The target is a MORN variant repeat protein from Shewanella.

Target sequence: MRLKWTIKRDREVVYTGTLKSMQLFTGMASLKETNGGLYGEGECINGVKVGPWCHYYKNGQKMSQMRFDADGLTHGESLLYHDNGVLWSRKMFDHGKLIELSQSFYDSGALESETHYDQKGRAKSIKEYFPSGELRHTMEFELGKLKHEQYYTL

Starting minibinder: EIKLSDLGDNFIAKITLIRKNGKVESSYSLIIEKDGVSTEKPMTLDEAKDFFSQFGVDVDKLLNNYASDLPEEGSSYEFELEPEDD

Nothing here rests on measurement: all structures and effects on binding are predicted.

## Variant 1: P83Y

P83Y replaces a proline in binder strand 4 that rests against target Met1. What it does, basically, is leave predicted binding as it was. The tyrosine reaches target Leu3 as well as Met1, but the extra contact appears to add little, and the starting design remains the running best.

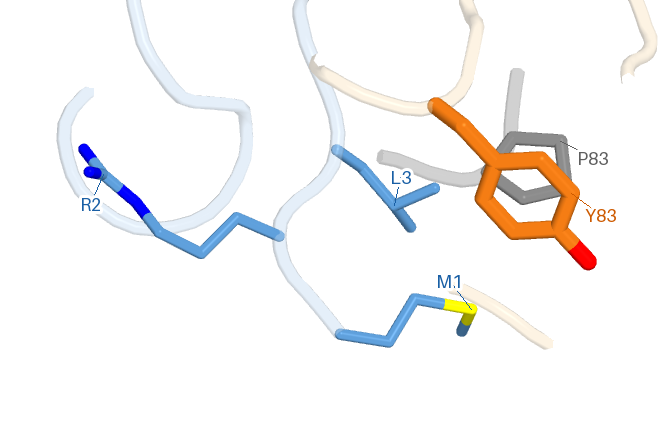
P83Y, with the old side chain in gray, the new one in orange, and target Met1, Arg2 and Leu3 in blue. These views use one predicted model apiece and draw its polar contacts as dashes; the text follows the consensus of the predictions, so the two can differ.

## Variant 2: L62F

L62F enlarges a leucine in binder helix 2 that lies against target Trp5. Our model suggests that this hinders recognition of the target. The phenylalanine meets target Met22 instead, so the ring may fit poorly where leucine sat. Leucine stays.

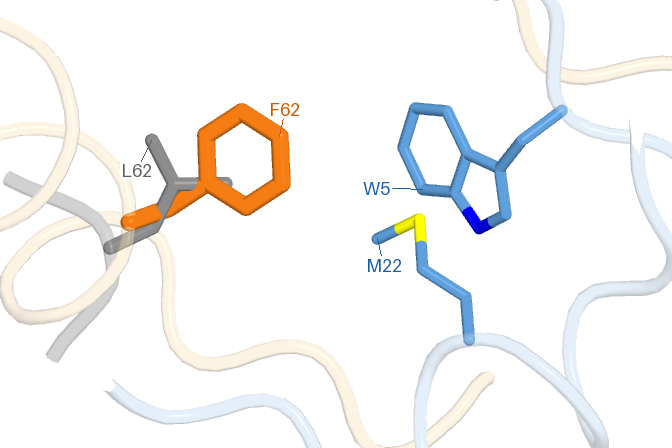
L62F with target Trp5 and Met22.

## Variant 3: P71A

P71A changes a binder loop proline that touches target Met63, Leu80 and Trp88. Predicted binding comes out stronger than for the running best, and P71A is carried forward. Alanine keeps only the Met63 and Leu80 contacts, while binder Asn64 gains a hydrogen bond to target Thr74. Removing proline's backbone constraint may let the loop and adjoining helix settle better.

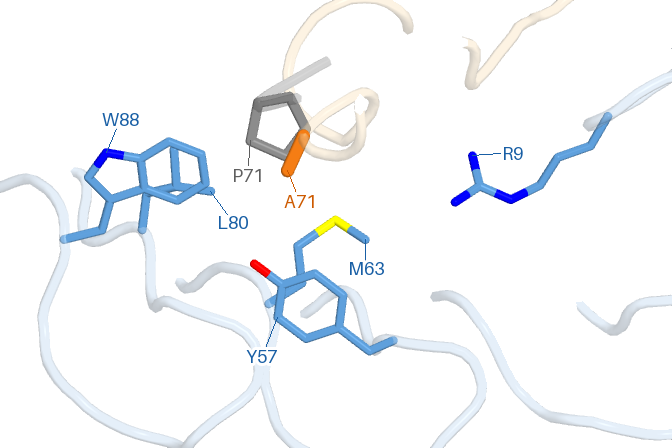
P71A with target Met63, Leu80 and Trp88.

## Variant 4: D69G

D69G removes a binder loop side chain that forms a salt bridge with target Arg9 and leans on target His55. Its predicted effect is to reduce binding. Glycine retains only a backbone hydrogen bond to Arg9, suggesting that the charge pair or the packing matters. Aspartate stays.

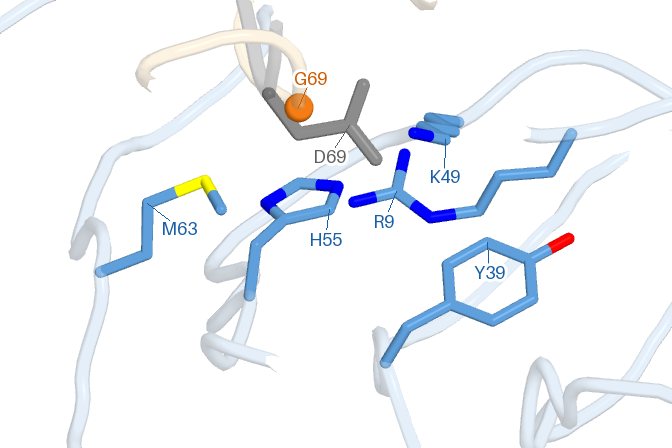
D69G with target Arg9 and His55.

## Variant 5: E82Y

E82Y alters a residue in binder strand 4 that touches target Lys4 and pairs with its backbone. The model suggests that recognition is unaffected, and the replacement is set aside. Tyrosine preserves both contacts and adds a hydrogen bond to target Thr6. This position probably contributes mainly through its backbone.

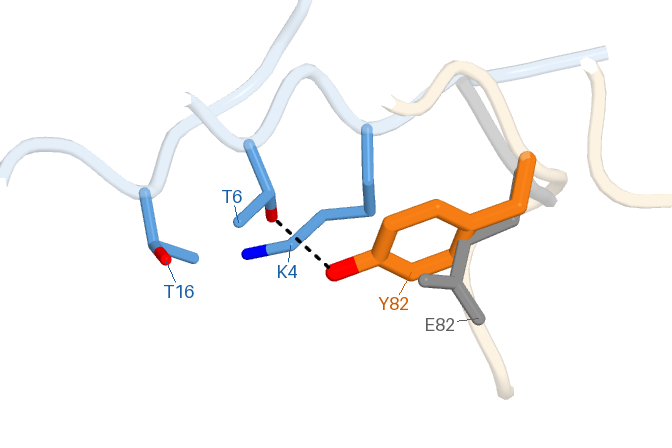
E82Y with target Lys4 and Thr6.

## Variant 6: N65F

N65F replaces an asparagine in binder helix 2 that touches target Lys49 and hydrogen-bonds to the target backbone at Lys49 and Gly72. Computed binding comes out weaker than for the running best, so asparagine stays. The ring lies against target Cys44, Gly47, Val48 and Lys49, but this packing apparently cannot make up for the lost hydrogen bonds.

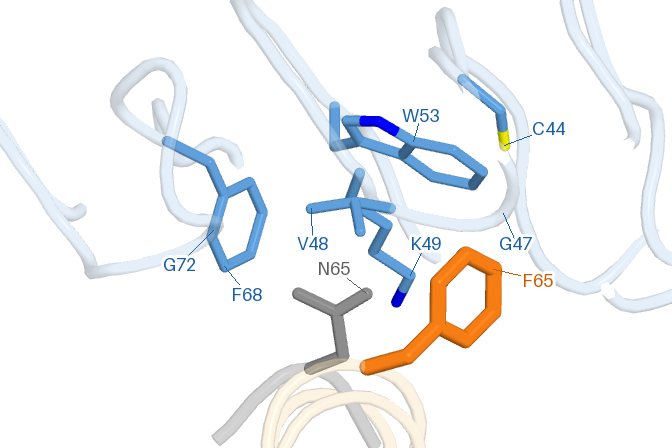
N65F with target Cys44, Gly47, Val48, Lys49 and Gly72.

## Variant 7: E84W

E84W changes a binder loop residue that lies along target Arg2 and pairs with its backbone. This leaves expected binding essentially as it was and is not kept. Tryptophan holds those contacts and spreads over target Leu3, Lys4, Gly17 and Thr18. The contacts do not explain why the wider footprint brings no gain.

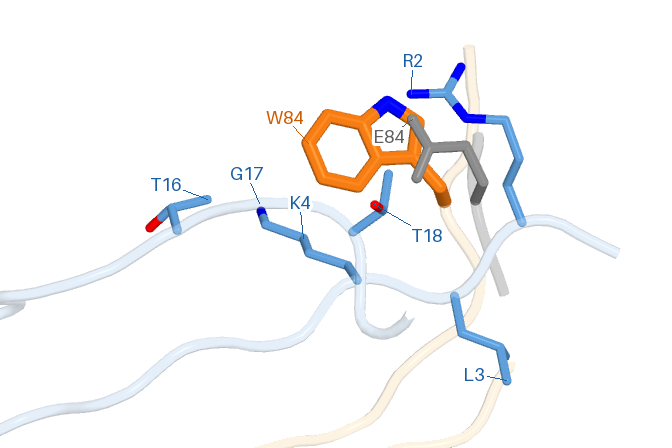
E84W with target Arg2, Leu3, Lys4, Gly17 and Thr18.

## Variant 8: D69F and L81F

D69F replaces the binder aspartate that contacts target Arg9 and His55, and L81F enlarges a strand 4 leucine nestled among target Leu3, Trp5 and Leu19. Our model suggests that together they severely hinder recognition, and both are dropped. No reliable bound arrangement emerges. Lost charge pairing and crowding are plausible causes, but neither replacement can be singled out.

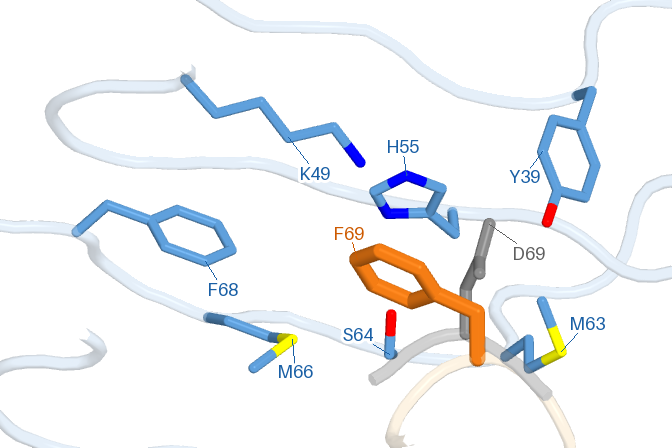
D69F with target Tyr39, Lys49, His55 and Met63.

## Variant 9: E78D

E78D shortens a residue in binder strand 4 that touches target Lys8 and pairs with its backbone. Predicted binding comes out about equal to the running best, so glutamate stays. Aspartate keeps the charge and both contacts, which probably explains the tie.

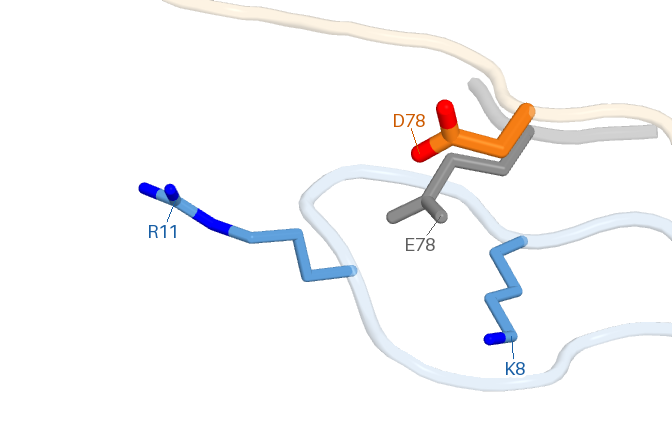
E78D with target Lys8 and Arg11.

## Variant 10: L81K

L81K puts a charge where binder Leu81 meets target Leu3, Trp5 and Leu19. What it does is sharply reduce predicted binding, and it is discarded. Lysine still touches Leu3 and Trp5 but loses Leu19. Its charged tip is likely costly to accommodate among these nonpolar side chains.

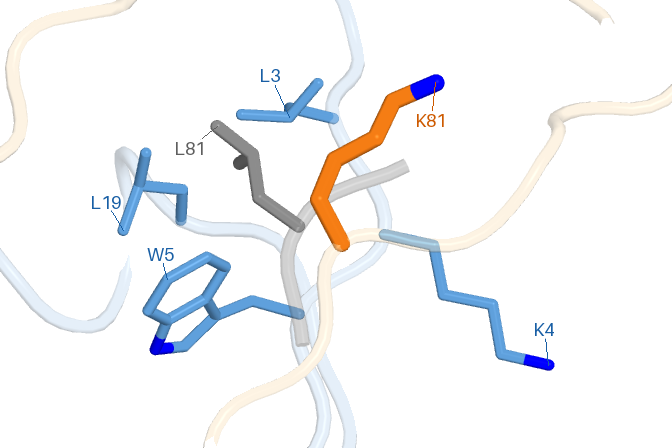
L81K with target Leu3, Trp5 and Leu19.

## Variant 11: F79R

F79R replaces a ring in binder strand 4 that sits against target Trp5 and Ile7. The model suggests that recognition suffers greatly, so phenylalanine stays. The binder cannot be placed with confidence, leaving no contacts to interpret. Presumably arginine is too polar for this hydrophobic patch.

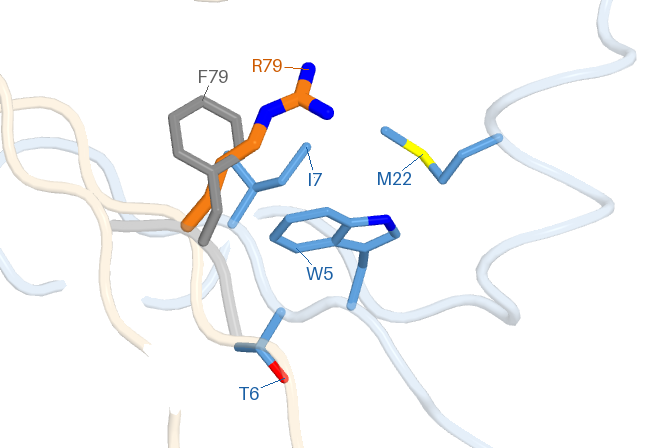
F79R with target Trp5 and Ile7.

## Variant 12: S68M

S68M lengthens a binder loop residue touching target Met66. Modelled binding comes out level with the running best, and serine is retained. Methionine reaches target Phe93 as well as Met66, but the added packing may be offset by the cost of ordering a flexible side chain.

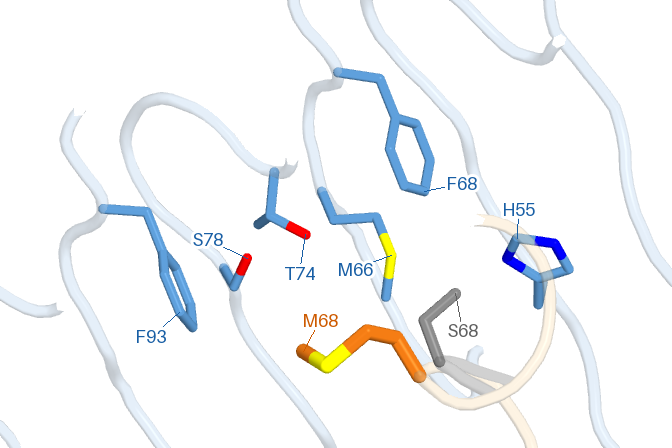
S68M with target Met66 and Phe93.

## Variant 13: N65Q

N65Q adds one carbon to the binder side chain that bonds to the backbone of target Lys49 and Gly72. This boosts predicted binding and joins P71A in the running best. Glutamine keeps the hydrogen bonds and adds contact with target Val48 and Phe68. Unlike phenylalanine, it extends the packing while still supplying an amide, which is the likely advantage.

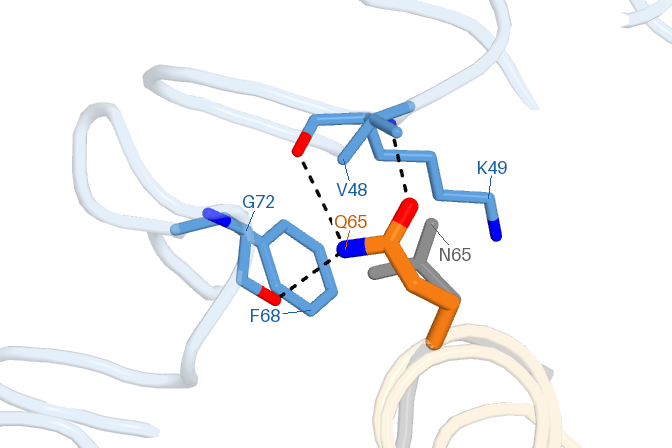
N65Q with target Val48, Lys49, Phe68 and Gly72.

## Variant 14: Q65S and Y77W

Q65S shortens the binder glutamine contacting target Val48, Lys49, Phe68 and Gly72. Y77W enlarges a strand 4 tyrosine that lies on target Ile7 and Arg9 and hydrogen-bonds to the latter. Our model suggests that the pair hinders recognition, and neither is kept.

Serine still bonds to the target backbone but no longer reaches Val48 or Phe68. Tryptophan adds target Leu31 and Tyr39 but gives up the hydrogen bond to Arg9. Either loss could be responsible.

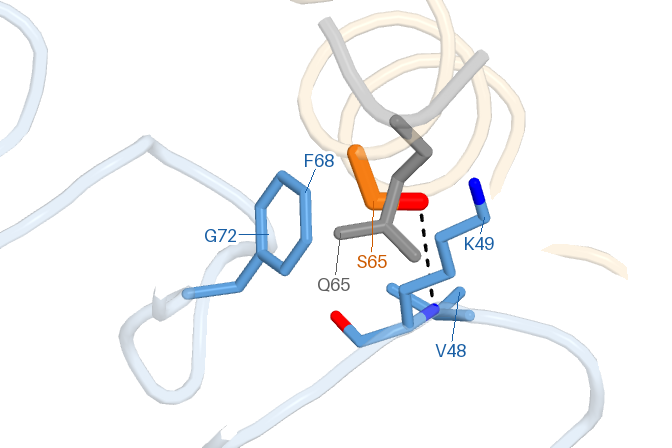
Q65S with target Val48, Lys49, Phe68 and Gly72.

## Variant 15: D69L

D69L swaps the binder aspartate beside target Arg9 and His55 for a nonpolar residue of similar shape. Predicted binding comes out weaker than for the running best, so aspartate stays. Leucine touches target His55 and Met63 but loses Arg9. As with glycine, the missing salt bridge is a likely cause.

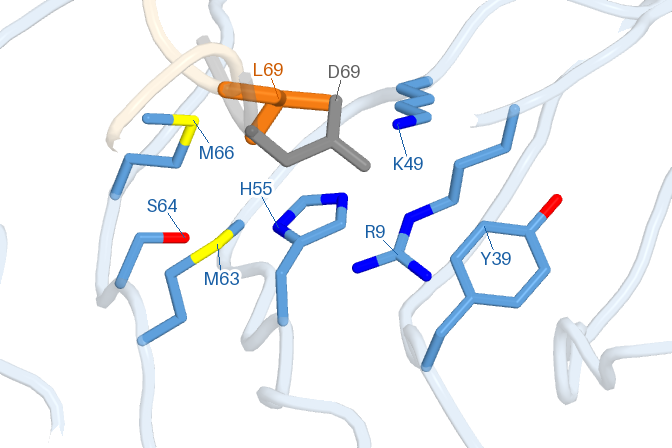
D69L with target Arg9, His55 and Met63.

## Variant 16: Y77F

Y77F removes the hydroxyl from binder Tyr77, which touches target Ile7 and Arg9 and hydrogen-bonds to the arginine. The effect is to reduce computed binding, and tyrosine stays. Phenylalanine keeps the packing and adds target Tyr39, but the hydrogen bond disappears, and binder Asp69 switches its salt bridge from target Arg9 to Lys49. The hydroxyl may help organize this polar cluster.

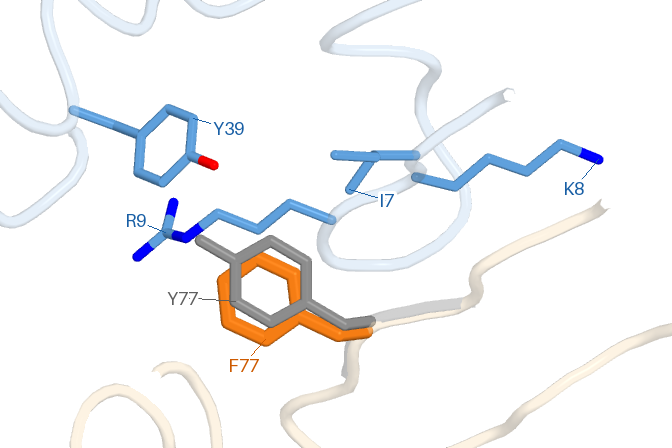
Y77F with target Ile7, Arg9 and Tyr39.

## Variant 17: L70M and E72K

In the binder loop, L70M replaces a leucine that only grazes target Arg9. E72K reverses the charge of a glutamate that rests on target Tyr57, near the likewise negative target Asp83. Our model suggests that the pair enhances recognition, and both are carried forward.

Binder Met70 makes no lasting target contact, while Lys72 keeps the Tyr57 contact and forms a salt bridge with Asp83. Turning repulsion into attraction is a plausible reason, although neither replacement is tested alone. Binder Tyr77 loses its hydrogen bond to target Arg9 here, so that bond itself seems dispensable.

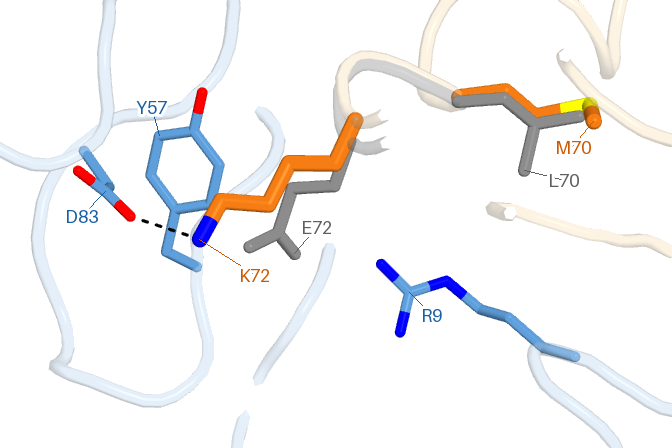
L70M and E72K with target Arg9, Tyr57 and Asp83.

## What this target wants

The overall best design combines N65Q, L70M, P71A and E72K. It is predicted to bind far better than the starting design, with a confidently modelled interface.

Final sequence: EIKLSDLGDNFIAKITLIRKNGKVESSYSLIIEKDGVSTEKPMTLDEAKDFFSQFGVDVDKLLNQYASDMAKEGSSYEFELEPEDD

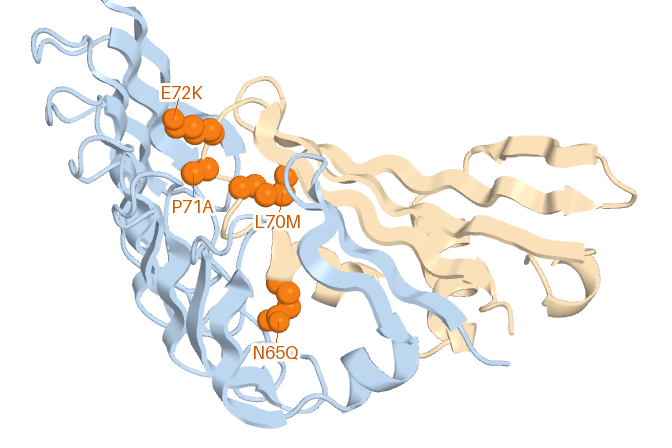
The whole final complex, with the target pale blue, the binder pale orange, and side chains that differ from the start as orange spheres.

The predictions favor a binder whose backbone, at the even positions from 76 to 84, pairs with the target from Asp10 back to Arg2. Along this stretch, binder Phe79 and Leu81 cover the hydrophobic patch of target Leu3, Trp5, Ile7 and Leu19, and a positive charge at either position is strongly disfavored. Leucine is preferred to phenylalanine at binder position 62, beside the same patch.

Elsewhere on the binder, the predictions favor glutamine at 65 for hydrogen bonding plus packing, aspartate at 69 and tyrosine at 77 around target Arg9, and alanine over proline at 71. Lysine at 72, facing target Asp83, is favored in the company of Met70.

Extra bulk at binder positions 68, 82, 83 and 84 brings no predicted benefit, and the models argue against giving up the polar groups at 65, 69 or 77 for more nonpolar contact.